Target, an HTH LytTR-type domain-containing protein from Dialister: MPLSGIAPYIRGEAATFIPNSSFAQEIVLISTEKSDRSLFYTTSGIIESKMTLRDIESLLFPLGFFRTHKGYIVNLSMIQEIQNQDNGTLLLTLAHYPREKVPVSRHYIKDFKNTLHLV

Starting binder: MIKIIRVNNPDDDDDDGEELTLYISIERYDDYIEITVILEDSKGRSFELTIKIPKKLARLNDRIRRNILLMIEILLFFKGINYYKLEFEEE

Structure prediction before any mutation:
């Protein structure tokens, strides 16, 4: 009984037409660049998962997440700055993790610019 | 540690619900605690999330509770399970 005083439970059914997705506002980016596991960078901490970026991408894409690099998925609502790189790629600065510069690689850059209406 | 939850859609009268098992484990180390949340479905497939919290921050019970809820919310969403609100019962 090591989890004293903590007893999570599910309260009431919400509307049946939409799963609850408010948790997405707490996720900034997902990365495999610093670990063998997928790391969720959140507003309250970094969560490790054995799920692949491919699986995470398909699940979070409808919630405004975009895969920018083989090792990164970003929450588009968290982008604070987009910098052009000399090699034709982009570098993103995200809310909450300003030191984690996230690339948009050549493979993803066309779709990324189209999604954000960039020139 | 094991906590069994049953998740039903009360608006769907042909759904007996899927029995889901939620495991929450807290391990203490020298400099941090490690919290693991595992959701196991009725077919024995499991989905796991882990967080490491520095001990300096671990005295903040609200932060620990929010991280656990966030991990559960992520797992339930990945399973396509609807819920209204998650919160802790005080004992």
């Amino acid at each position: 009984m090591p989890l004293s005083g903590i007893a999570p439970y599910i309260r009431g059914e919400a509307a049946t037409f939409i799963p609850n997705s408010s948790f997405a506002q707490e996720i900034v980016l997902i990365s495999t660049e610093k670990s063998d596991r997928s790391l969720f960078y959140t507003t309250s901490g970094i969560i490790e998962s054995k799920m692949t970026l491919r699986d995470i991408e398909s699940l979070l894409f409808p919630l405004g997440f975009f895969r920018t690099h083989k090792g990164y998925i970003v929450n588009l609502s968290m982008i604070q700055e987009i910098q052009n790189q000399d090699n034709g790629t982009l570098l993103l600065t995200l809310a909450h993790y300003p030191r984690e510069k996230v690339p948009v690689s050549r493979h993803y850059i066309k779709d990324f610019k189209n999604t954000l209406h960039l020139v | 540690m094991i906590k069994i939850i049953r998740v039903n859609n009360p608006d769907d009268d042909d759904d007996d619900g899927e029995e889901l098992t939620l495991y929450i484990s807290i391990e203490r180390y020298d400099d941090y605690i490690e919290i693991t949340v595992i959701l196991e479905d009725s077919k024995g497939r499991s989905f796991e999330l882990t967080i490491k919290i520095p001990k300096k921050l671990a005295r903040l019970n609200d932060r620990i509770r929010r991280n656990i809820l966030l991990m559960i919310e992520i797992l339930l969403f990945f399973k396509g399970i609807n819920y209204y609100k998650l919160e802790f019962e005080e004992e």

The site combined an exposed target strand (G45 to S49) with a hydrophobic surface that included F23, I27, F40, M51, L59 and L60. Binder strand 4 paired with that strand through a backbone hydrogen bond from T50 to target E48, while binder helix 2 laid L70, I74, F77 and F78 across the hydrophobic surface. Nothing was tested at the bench: all structures and all effects on binding were computed.

## Mutant 1: F77Y, F88L

With F77Y and F88L in the binder, computed binding went up. In helix 2, F77 had rested on target P19, F23 and L63. Tyrosine gave up P19, added L59 and L60, and hydrogen-bonded to the L59 backbone, plausibly anchoring the ring through its hydroxyl. Loop residue 88 only grazed the target before and after. The pose also shifted, bringing binder I2 and R65 against target I10 and Y9, so the gain could not be assigned to tyrosine alone. This mutant became the current lead.

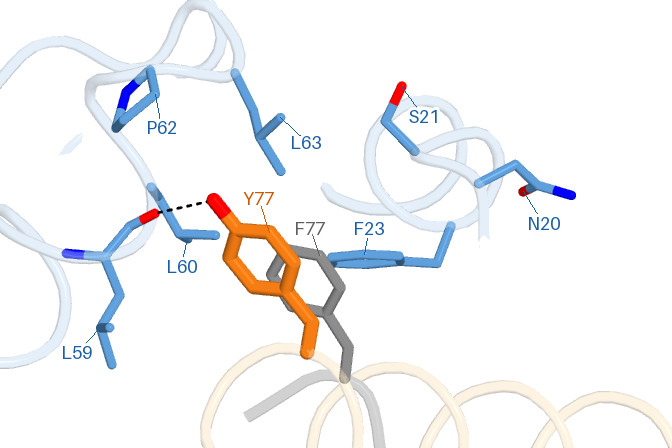
F77Y near target F23, L59, L60 and L63, with the old side chain in gray, the new one in orange and target residues in blue. Each close-up shows one of several predicted models, with close polar atoms joined by dashes; the description keeps to bonds found in a majority of the models.

## Mutant 2: M71F, E89N

M71F and E89N sent computed binding sharply down. M71, in helix 2, had lain against target I47, whereas loop residue E89 had no lasting contact. The mutant could not be placed reliably on the target. A rigid ring may have fitted poorly where flexible methionine had sat.

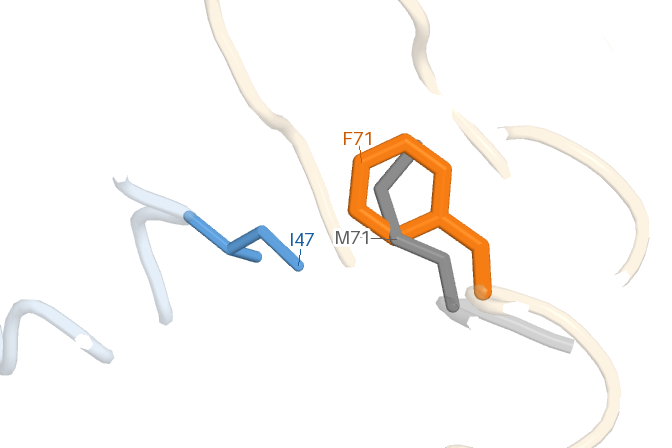
M71F beside target I47, with the mutant overlaid on the earlier pose.

## Mutant 3: L70V, L86M

Computed binding went far down with L70V and L86M, and the binding arrangement became uncertain. L70 had reached from helix 2 to target F23, E26, T42 and I47; L86, in strand 5, had touched target F17 and made a backbone hydrogen bond with A14. Valine, shorter and less suited to helices, may have underfilled the space at position 70.

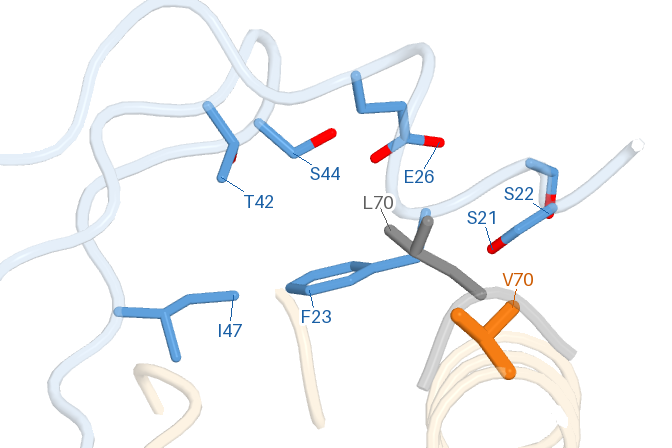
L70V among target F23, E26, T42 and I47.

## Mutant 4: L70Y, Y83H

The pair L70Y and Y83H brought computed binding down. Y70 kept leucine's partners and added a hydrogen bond to the target F23 backbone, while loop residue 83 moved from target I18 and P19 to T16 and I18. Elsewhere, binder I51 lost target I46 and binder I74 lost I27, suggesting that the larger ring at 70 disturbed neighboring packing.

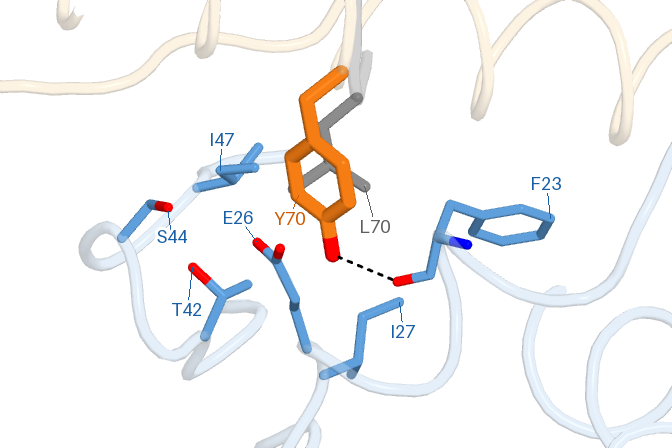
L70Y with target F23, E26, I27, T42 and I47.

## Mutant 5: L69M, L88Y

After L69M and L88Y, computed binding stayed about level. Helix residue 69 lost its marginal touch on target Y9, and Y88 settled on target L3 instead of brushing I10. New hydrogen bonds from binder E73 and I81 to target N20 brought no net benefit, and the current lead was kept.

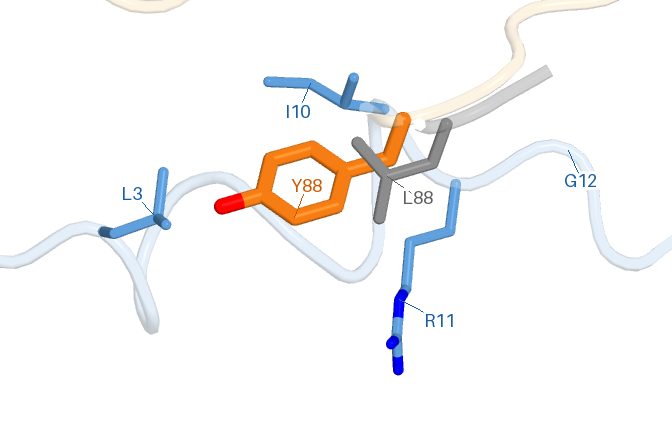
L88Y near target L3 and I10.

## Mutant 6: K52A, R66A, I74V

Combining K52A, R66A and I74V drove computed binding steeply down, leaving no dependable model of the complex. K52, in strand 4, had only skimmed target E48. In helix 2, R66 had lain against target S44, and I74 against F23 and I27. Every change shortened a side chain, so lost packing was a plausible cause, though the shares were unknown.

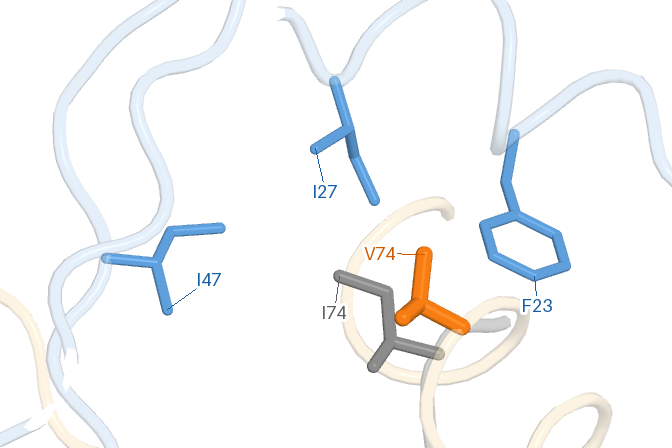
I74V by target F23, I27 and I47, with the mutant overlaid on the earlier pose.

## Mutant 7: R65K, L88E

R65K with L88E took computed binding down by a wide margin. In helix 2, K65 kept arginine's contact with target Y9 and added a salt bridge to E13. E88 exchanged a faint contact with target I10 for a salt bridge to R11. These contacts did not explain the loss, although exposed charge pairs often contribute little because water competes for them.

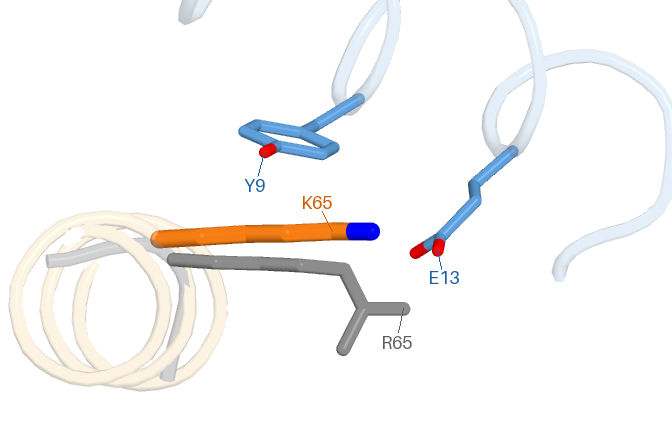
R65K beside target Y9 and E13.

## Mutant 8: R66Q, L86W

Computed binding went down when R66Q and L86W were introduced. The shorter, neutral Q66 scarcely reached target S44. W86 lay on target I18, without leucine's F17 contact or the backbone hydrogen bond to A14, and binder I2 left target I10. Either the looser helix contact or the displaced strand could have been responsible.

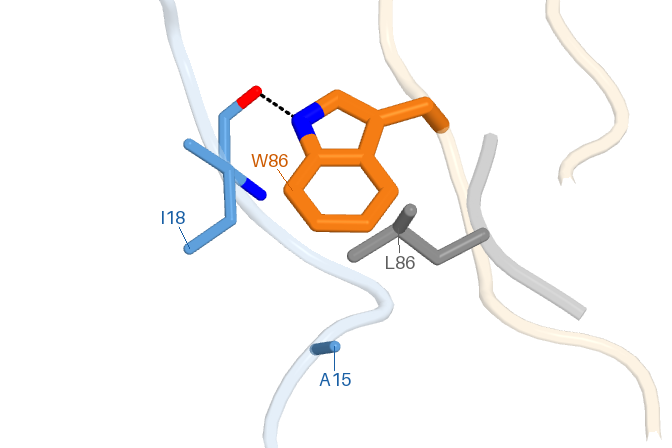
L86W near target A15 and I18, with the previous binder overlaid on the new pose.

## Mutant 9: I26A, N61V, I68Y

With I26A, N61V and I68Y, computed binding went a long way down and the binder had no well-defined placement. I26 (strand 2) and I68 (helix 2) had both contacted target I6, while loop residue N61 had grazed target Y9. Shrinking one isoleucine and enlarging the other may have upset this contact or the binder's own fold.

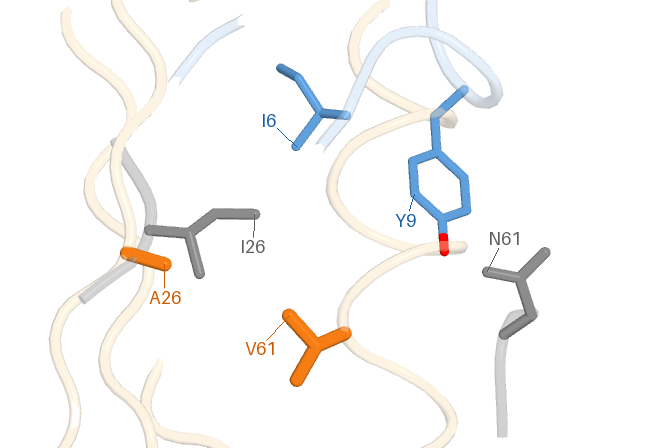
I26A and N61V near target I6 and Y9, with the mutant overlaid on the earlier pose.

## Mutant 10: R65M, F78L

R65M and F78L pushed computed binding strongly down. M65 kept target Y9 and gained I6. In helix 2, F78 had spanned target F40, M51, L59 and L60, but leucine reached only M51 and L59; binder I51 also lost target I46. An underfilled hydrophobic pocket was a likely explanation, although both mutants that replaced R65 had also fared badly.

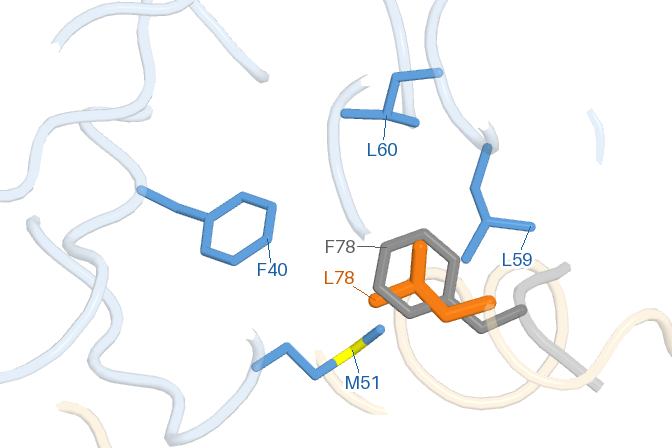
F78L among target F40, M51, L59 and L60.

## Mutant 11: L49F, L69Y

Following L49F and L69Y, computed binding went down heavily, and no credible complex emerged. L49, in strand 4, had fitted against target I47 and S49, while L69 had been at the margin near target Y9. A ring at 49 may have crowded the paired strands, though the tyrosine could also have interfered.

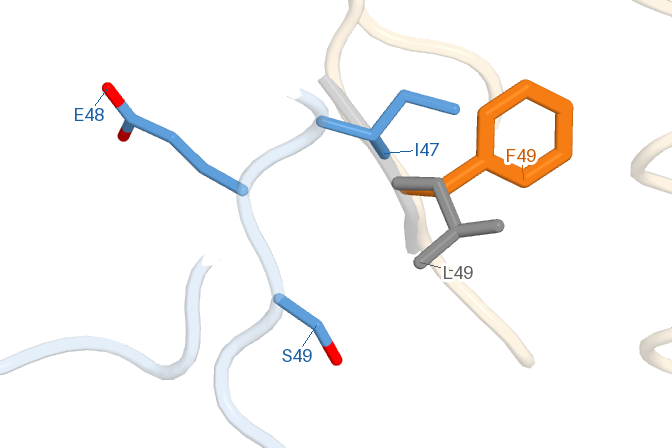
L49F by target I47, E48 and S49, with the mutant overlaid on the earlier pose.

## Mutant 12: Y29K, E73D, L76F

Y29K, E73D and L76F moved computed binding up. Loop residue 29 stayed clear of the target. In helix 2, D73 kept target F23 and added N20, and F76 covered target P19, which leucine had not steadily reached. Aromatic rings stack well on proline, so this was a plausible but unseparated contribution. Binder Y83 gained target T16, while binder I2 and R65 released I10 and Y9. All three changes entered the current lead.

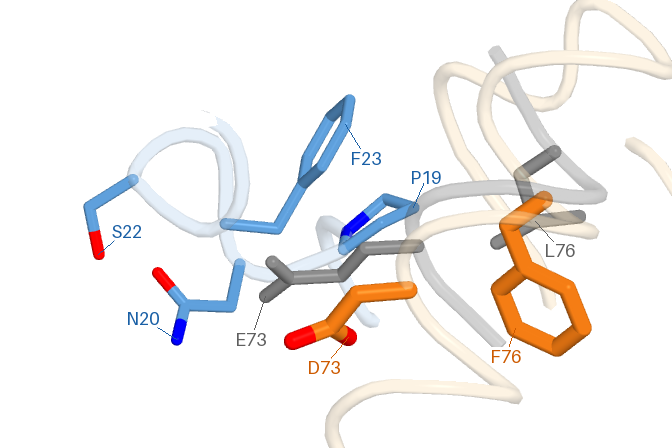
E73D and L76F beside target P19, N20 and F23.

## Mutant 13: F78R, L88R

Computed binding went sharply down with F78R and L88R, and the binder's position could no longer be trusted. L88 had no stable contact in the current lead, whereas F78 sat among target F40, M51, L59 and L60. Burying a charge there was probably costly, consistent with the earlier hint that this pocket suited a large nonpolar ring.

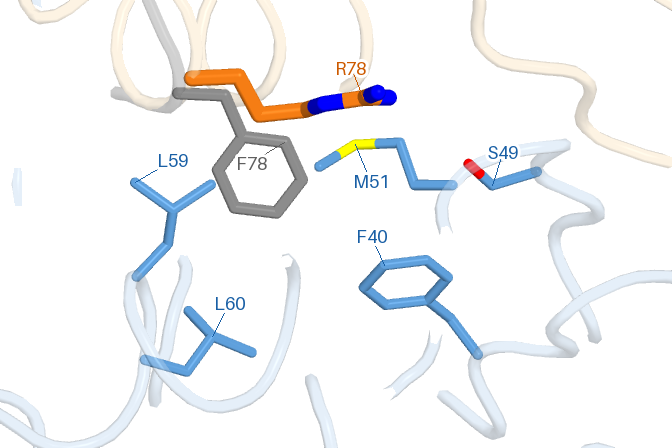
F78R among target F40, M51, L59 and L60, with the mutant overlaid on the earlier pose.

## Mutant 14: L69Q, I72M, L86M

L69Q, I72M and L86M left computed binding essentially unchanged. Helix residues 69 and 72, previously without steady partners, now reached target I6, Q69 only lightly. M86 traded target F17 for I6, and binder Y77 lost target L60. Gains and losses may have cancelled, and the changes were not kept. The tolerance of L86M here pointed toward L70V as the main problem in mutant 3.

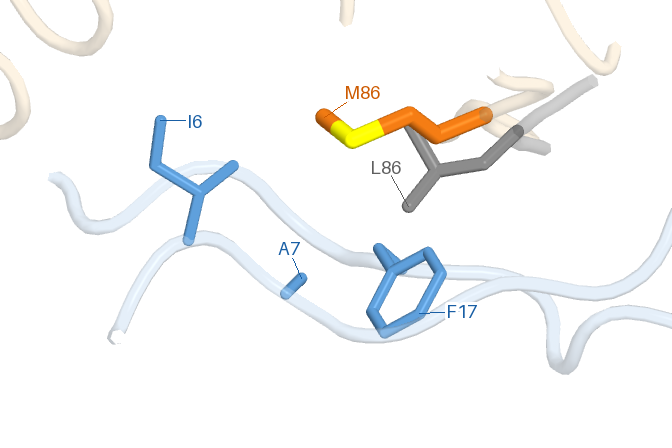
L86M near target I6, A7 and F17.

## Mutant 15: K3F, Y83K

On introducing K3F and Y83K, computed binding went down. Position 3, in strand 1, had no regular target contact in either form. Y83 had covered target T16 and I18, but lysine kept only T16, and the pose shifted. A slender, charged side chain probably shielded I18 less well than the ring.

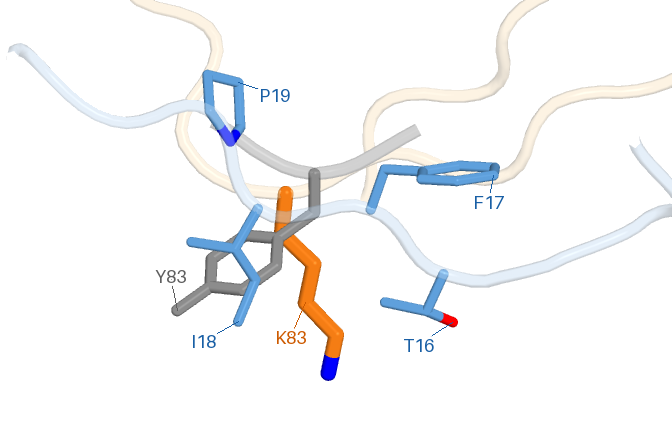
Y83K beside target T16, F17, I18 and P19.

## Mutant 16: I51Q, L86M

I51Q together with L86M brought computed binding down. In strand 4, I51 had covered target G45, I46 and I47; glutamine retained only I47 and hydrogen-bonded to the S44 backbone. M86 left target F17. As the pose shifted, binder Y83 lost target T16 and binder Y84 lost its backbone hydrogen bond with F17. The new polar bond apparently did not repay these losses.

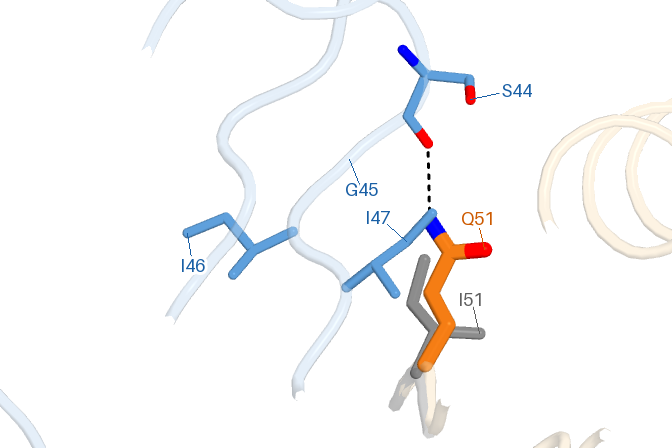
I51Q along target S44, G45, I46 and I47.

## Mutant 17: Y83K, E89I

For Y83K with E89I, computed binding went down. Loop residue 89 stayed away from the target, and K83 again held target T16 but not I18. The same loss with a different accompanying change strengthened the inference that tyrosine mattered at 83.

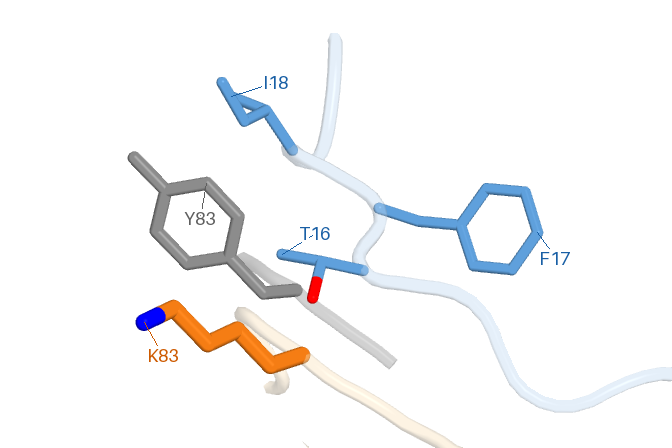
Y83K near target T16, F17 and I18.

## The resulting design

The best design was mutant 12, which carried Y29K, E73D, L76F, F77Y and F88L. Its computed binding was far above that of the start, and its interface was modelled with confidence.

Final binder: MIKIIRVNNPDDDDDDGEELTLYISIERKDDYIEITVILEDSKGRSFELTIKIPKKLARLNDRIRRNILLMIDILFYFKGINYYKLELEEE

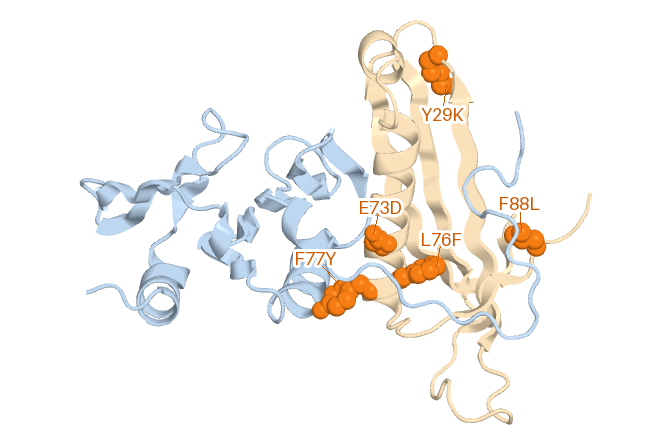
The final complex, with the target in pale blue, the binder in pale orange and side chains that differ from the start as orange spheres.

## What the predictions favored

The predictions favored a close-fitting hydrophobic face on binder helix 2: L70 and I74 against target F23, M71 against target I47, and F78 in the pocket of target F40, M51, L59 and L60. Both improvements included a new aromatic residue beside this face, Y77 bonding to the target L59 backbone and F76 covering target P19. Around it, binder D73 met target N20 and F23, binder R66 formed a salt bridge with target E26, and binder N67 hydrogen-bonded to target S44.

Backbone pairing flanked the helix, from binder T50 to target E48 and from binder Y84 to target F17. The models favored aliphatic L49 and I51 along the former, and Y83 over target T16 and I18 beside the latter.

Because changes came in groups, these preferences remained inferences. The predictions argued against a smaller or charged residue at 78, resizing 70, rings at 49 or 71, glutamine at 51, shortening 66 and removing the tyrosine at 83. Added peripheral salt bridges, or hydrogen bonds gained at the expense of packing, brought no net predicted benefit.